Minibinder variants against a LOB domain-containing protein

The target is a LOB domain-containing protein from lamiids.

Target sequence: MSRVSCAACKYQRRKCTSDCVLAPYFPANQPKKFQNAHRLFGVRNIVKILQELKDEDQKSDAMKSIIFESDMRAKFPVYGCVECISYLRQQLQISLQELQDVRSQLEFYRQQHPTATYPNFDR

Starting binder sequence: NRDVEDFIAIFGPQFGSEEEFIRFVKAFIFVFEKFIEDAEAKGSKRAKKIKRQFQSALAFAKLFLAELQ

Folding the sequences together gives this model.
Amino acid sequence: MSRVSCAACKYQRRKCTSDCVLAPYFPANQPKKFQNAHRLFGVRNIVKILQELKDEDQKSDAMKSIIFESDMRAKFPVYGCVECISYLRQQLQISLQELQDVRSQLEFYRQQHPTATYPNFDR
Amino acid sequence: NRDVEDFIAIFGPQFGSEEEFIRFVKAFIFVFEKFIEDAEAKGSKRAKKIKRQFQSALAFAKLFLAELQ
């Protein structure tokens, strides 16, 4: 197939021209990025923000922020990255408790078998 | 602030430098302030709900920036 429309134009069923302001940020091979951003912000609002920015680095930074939060909100819809942080903190605490439990079991075994050689679980 | 420290630990390595990370946070604040302004201008129930959802992210980003500067 010849030219491939960006994910934004493909979703909107529009012709993707060389002047498409969204094409640099929504490649055709990552359709979920656009879907998430459109669902959260709306394509019209995204374009408005891009048009208000003069510098290409500012546009790139703005689009990184939009994509970051919309991807976050796809998994954590109420509070986004704050909700994600809370979830990961909880998972870390669970893992730390599991580690402590394993360490306690190994110490109990070593006290009962002071001359034994223990397996090395170094990873 | 614990949430700020955890944000840096979780997401900071994705950025090549502290300067890039600060730039990202400033862009994040700009984007969300513009989105909230547009929502306030429209005044719909949907816009008010979206504003409430983004205010926590905006507040967190501003707190983050204040701690880095």

All structures and outcomes described here are computed predictions, and none has been measured.

Design 1. Phe7Tyr + Phe32Trp. In the starting binder, Phe7 on helix 1 rests against target Phe68, Cys81 and Ile85, and Phe32 on helix 2 lies against target Phe41 and Glu69. Predicted affinity falls, and neither mutation is kept. Trp32 has the same partners as before, while Tyr7 loses target Phe68. One or both of the larger side chains may fit less well, but their effects cannot be separated here.

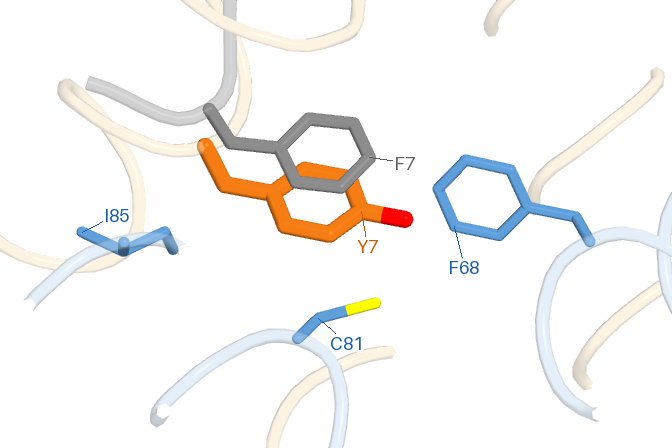
Phe7Tyr beside target Phe68, Cys81 and Ile85, with the old side chain in gray, the new one in orange and target residues in blue. Throughout, dashed lines are the polar contacts of just the one model drawn; the description keeps to bonds found in a majority of the models.

Design 2. Asp3Ser + Phe28Ile. Binder Asp3, on helix 1, forms a salt bridge with target Arg89. Phe28, on helix 2, contacts target Ser65 and Glu69 and has a backbone hydrogen bond to Ser65. The design is predicted to bind far more weakly than the start and is dropped. No reliable bound arrangement emerges, so new contacts cannot be read. The missing charge and a branched side chain close to the helix backbone are both possible causes.

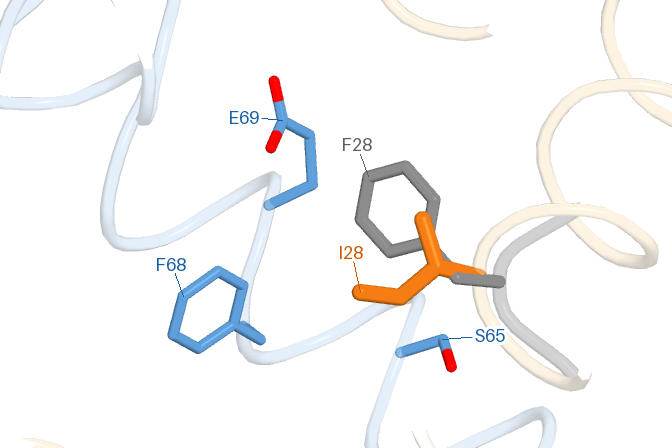
Phe28Ile, overlaid on the earlier design's pose, with target Ser65, Phe68 and Glu69.

Design 3. Arg23Leu + Lys34Arg. Both original residues make salt bridges from binder helix 2, Arg23 to target Asp61 and Lys34 to target Glu52. The modelled interaction gets much weaker, and the start remains the best design so far. The binder can no longer be placed with confidence. Leucine cannot pair with an acid, and arginine keeps the charge but changes its shape and reach, so either could contribute.

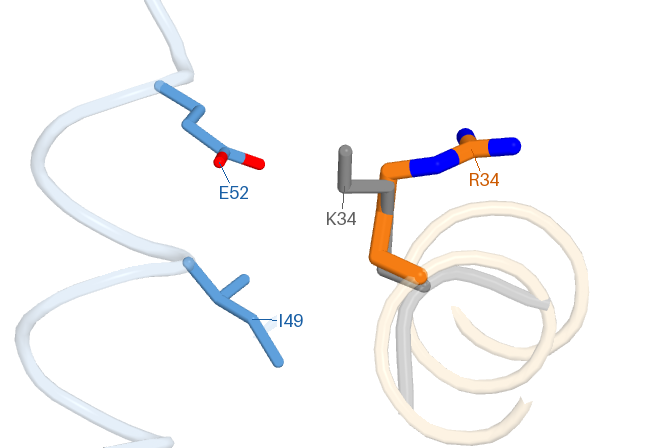
Lys34Arg, overlaid on the earlier design's pose, with target Ile49 and Glu52.

Design 4. Phe7Trp. This single mutation enlarges the binder ring that meets target Phe68, Cys81 and Ile85. Predicted affinity falls relative to the start, so Phe7 stays. Of those partners Trp7 retains only Ile85, which binder Phe11 now also touches. The double ring is probably too large to settle where phenylalanine sits.

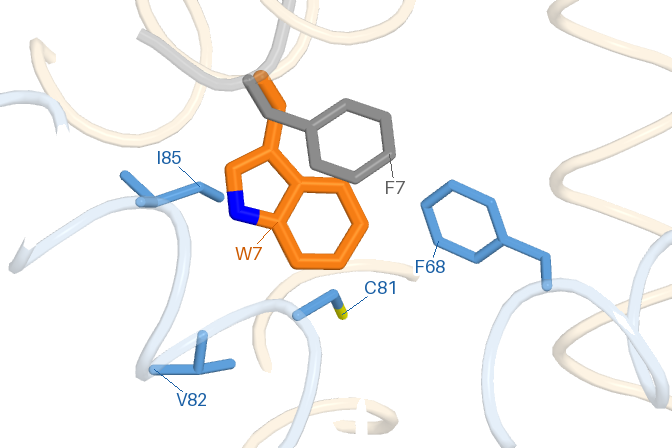
Phe7Trp with target Phe68, Cys81, Val82 and Ile85.

Design 5. Val31Leu. Binder Val31, on helix 2, sits among target Ile49, Ala62 and Ile66. Predicted affinity falls steeply, and valine is retained. The variant's position on the target is too uncertain to assign contacts. Since leucine is also hydrophobic, the likely problem is shape: this patch seems to lack room for the longer side chain.

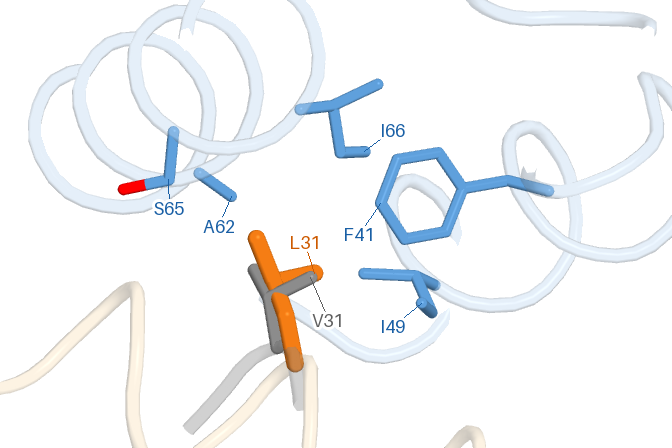
Val31Leu with target Phe41, Ile49, Ala62, Ser65 and Ile66.

Design 6. Phe28Ser. The ring of binder Phe28 lies against two polar target residues, Ser65 and Glu69. The variant is predicted to bind far more tightly and becomes the best design so far. Ser28 makes a side-chain hydrogen bond to target Ser65. Elsewhere, binder Gln53 trades a hydrogen bond with target Arg73 for one with the backbone of target Pro77, and binder Phe32 and Phe60 lose touch with target Phe41 and Ile85, respectively. Removing a bulky ring from a polar spot plausibly lets the helix seat better.

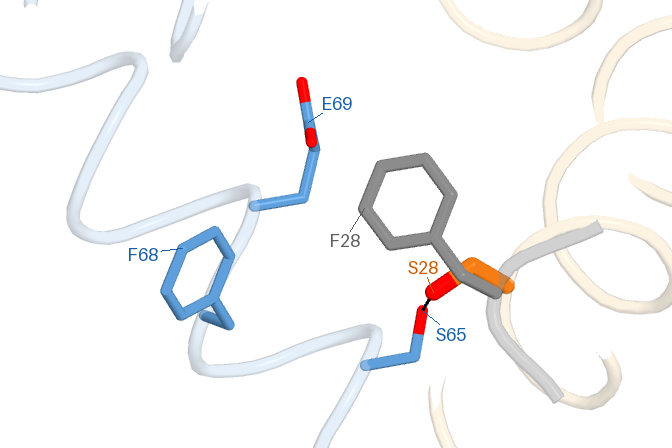
Phe28Ser with target Ser65, Phe68 and Glu69.

Design 7. Ser28Ala + Phe35Tyr. In the best design so far, Ser28 hydrogen-bonds to target Ser65, and Phe35, further along helix 2, leans on target Phe41. The modelled interaction gets weaker, and both mutations are discarded. Ala28 bonds to Ser65 through the backbone only. Tyr35 keeps target Phe41, adds Asn45 and hydrogen-bonds to the backbone of Leu40. These added contacts do not explain the decline, which could come from losing one hydroxyl or from accommodating the other.

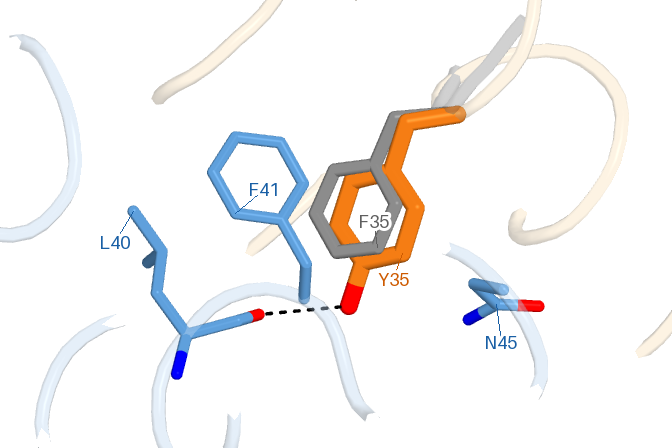
Phe35Tyr with target Leu40, Phe41 and Asn45.

Design 8. Phe54Tyr. Binder Phe54, on helix 3, contacts target Leu40, Phe41 and Glu69. Predicted affinity is about unchanged, so the mutation is not carried forward. Tyr54 stays against Leu40 and Phe41 and gains a hydrogen bond to the Leu40 backbone, but leaves Glu69. The new bond may only repay the cost of taking a hydroxyl out of water.

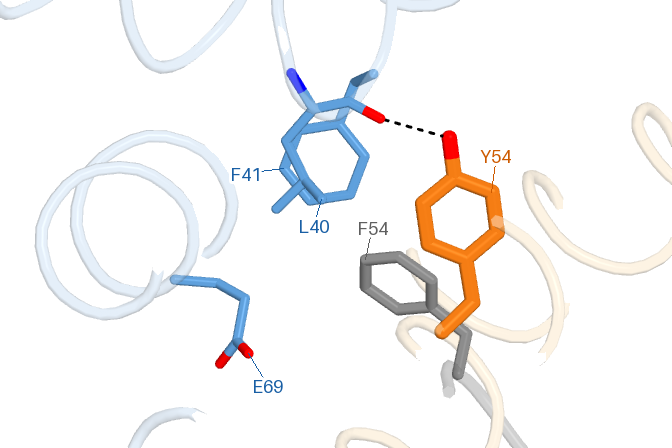
Phe54Tyr with target Leu40, Phe41 and Glu69.

Design 9. Ser28Gln + Ala47Ser. Binder Ser28 bonds to target Ser65, whereas Ala47 on helix 3 has no consistent target partner. The modelled interaction holds roughly level, and neither mutation is adopted. Gln28 only grazes target Ser65, Phe68 and Glu69, and Ser47 likewise finds no steady partner. This suggests that the serine hydrogen bond is dispensable and that a longer side chain can be tolerated at position 28 if it is flexible and polar.

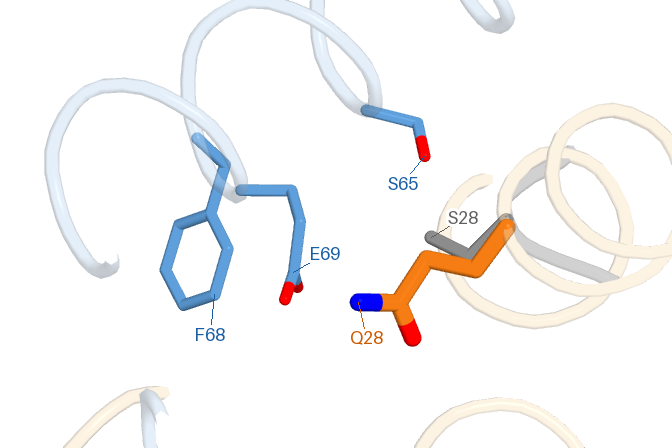
Ser28Gln with target Ser65, Phe68 and Glu69.

Design 10. Phe7Asn + Phe24Leu. Binder Phe7 covers target Phe68, Cys81 and Ile85, while Phe24 on helix 2 covers target Lys64, Ser65 and Phe68. Much weaker binding is predicted, and both phenylalanines stay. Asn7 makes no lasting contact, Leu24 reaches only Lys64, and the binder shifts, losing the salt bridge from its Asp3 to target Arg89. Taking both rings away from target Phe68 probably dismantles a hydrophobic anchor, though each mutation's share is unknown.

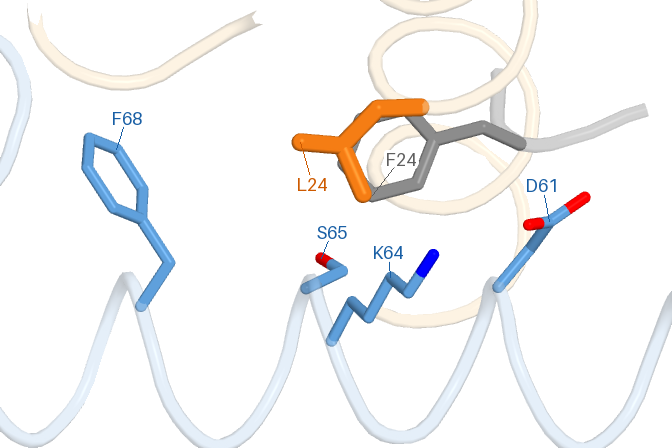
Phe24Leu with target Asp61, Lys64, Ser65 and Phe68.

Design 11. Asp6Ser + Lys42Arg. Binder Asp6, on helix 1, touches target Ile85 and forms a salt bridge with Arg89. Lys42, on helix 2, just brushes target Asn45. There is little change in predicted affinity, and the pair is set aside. Ser6 keeps Ile85 and hydrogen-bonds to Arg89, while Arg42 comes near the similarly charged target Arg44. A neutral hydrogen bond may be an adequate substitute for this salt bridge.

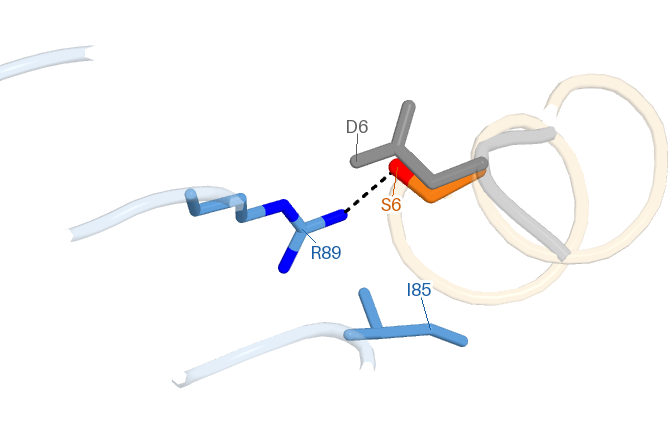
Asp6Ser with target Ile85 and Arg89.

Design 12. Phe7Tyr + Phe30Trp. Binder Phe7 meets target Phe68, Cys81 and Ile85, and Phe30 on helix 2 meets target Leu53. This design is predicted to bind about as tightly as the best design so far, which it does not replace. Tyr7 again loses Phe68, while Trp30 keeps Leu53 and extends to target Ile49. Either tyrosine costs little, which would point to Phe32Trp in design 1, or the broader contact at position 30 offsets its cost.

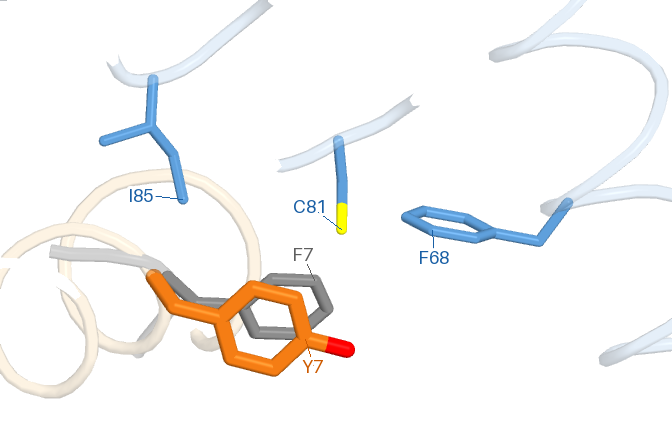
Phe7Tyr with target Phe68, Cys81 and Ile85.

Design 13. Ser28Ala + Phe35Met. Binder Ser28 bonds to target Ser65, and Phe35 rests on target Phe41. Predicted affinity stays about the same, and neither mutation is kept. Ala28 has a backbone hydrogen bond to Ser65, and Met35 contacts target Phe41 and Asn45. Design 7 differs only in having tyrosine at position 35, so methionine suits that site better, perhaps because it is more flexible. Alanine appears acceptable at position 28.

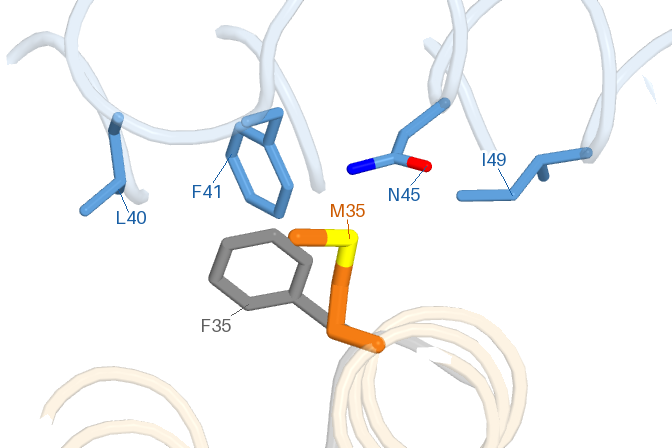
Phe35Met with target Leu40, Phe41, Asn45 and Ile49.

Design 14. Phe54His. The ring of binder Phe54 lies on target Leu40, Phe41 and Glu69. With histidine the design is predicted to bind more weakly, so Phe54 remains. His54 keeps Leu40 and Phe41 and loses Glu69. Tyrosine also loses Glu69 without a net penalty, so the likelier cause is that a smaller, more polar ring matches the two hydrophobic residues poorly.

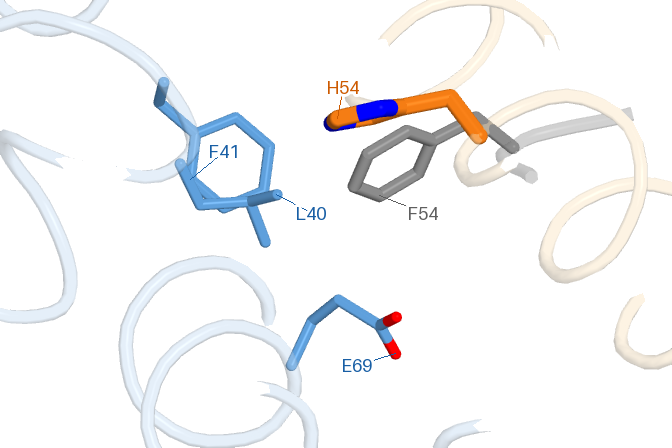
Phe54His with target Leu40, Phe41 and Glu69.

Design 15. Phe35Gly + Ala57Ser. Binder Phe35 contacts target Phe41, and Ala57 on helix 3 only skims target Glu69 and Arg73. The modelled interaction gets stronger, and both mutations join Ser28 in the best design so far. Gly35 makes only faint contact with target Asn45, while Ser57 hydrogen-bonds to Glu69 and Arg73. Binder Asp38 gives up its salt bridge with target Lys48 and settles against Asn45. The new hydrogen bonds are a plausible source of the gain, but removing bulk at position 35 may also help, and neither mutation is tested alone.

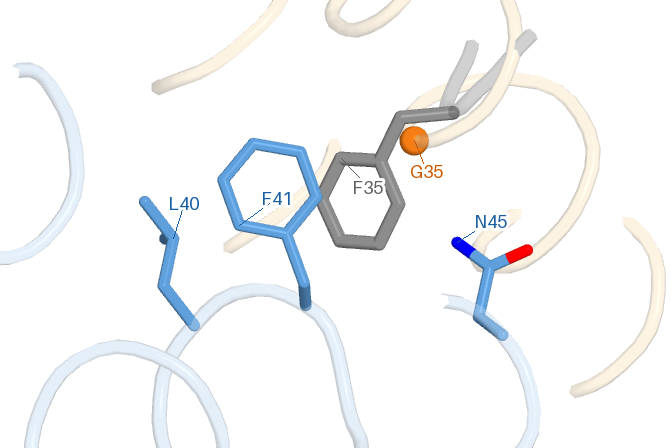
Phe35Gly with target Leu40, Phe41 and Asn45.

Design 16. Phe60Asp. Binder Phe60, on helix 3, lies against target Cys81 and Val82. Predicted affinity hardly moves, and the mutation is not retained. Asp60 scarcely reaches Val82, and binder Ser56 loses its hydrogen bond to target Arg73. Tolerance of so drastic a substitution suggests that this ring contributes little.

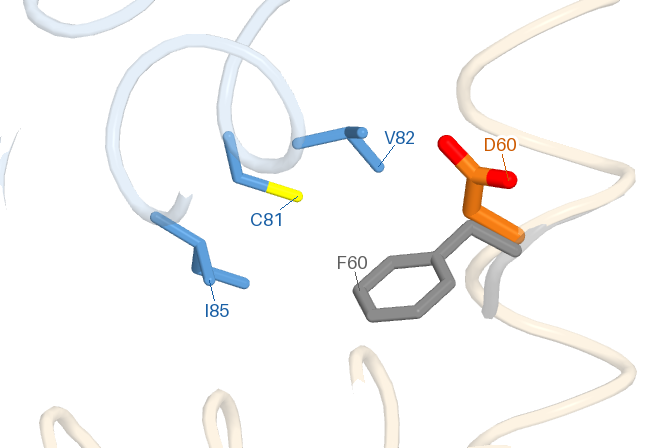
Phe60Asp with target Cys81, Val82 and Ile85.

The best design overall is design 15, which carries Phe28Ser + Phe35Gly + Ala57Ser. It is predicted to bind far more tightly than the start, and its interface is modelled with confidence.

Final binder sequence: NRDVEDFIAIFGPQFGSEEEFIRFVKASIFVFEKGIEDAEAKGSKRAKKIKRQFQSSLAFAKLFLAELQ

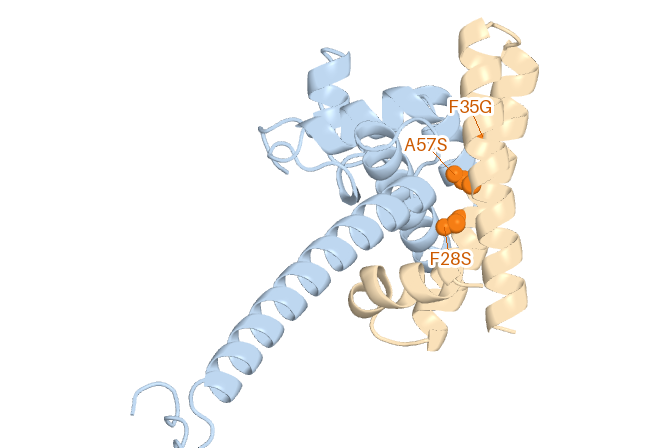
The whole final complex, with the target in pale blue, the binder in pale orange and the side chains that differ from the start as orange spheres.

Against this target, the predictions favor closely fitted hydrophobic side chains. Binder Phe7 and Phe24 together cover the region around target Phe68, valine suits position 31 against target Ala62 and Ile66, and phenylalanine or tyrosine suits position 54 against target Leu40 and Phe41. Tryptophan at 7, leucine at 31 and histidine at 54 each lower predicted affinity and are best avoided, as is removing the rings at 7 and 24 together.

Where the target surface is polar, the predictions favor less bulk. The clearest preference is for serine over phenylalanine at binder position 28, facing target Ser65, with alanine and glutamine apparently tolerated. Serine at 57, bonded to target Glu69 and Arg73, is favored in combination with glycine at 35, a position where tyrosine fares poorly. The salt bridges from binder Asp3, Arg23 and Lys34 to target Arg89, Asp61 and Glu52 seem worth preserving, although that evidence comes only from paired mutations. Binder positions 6, 42, 47 and 60 appear more permissive.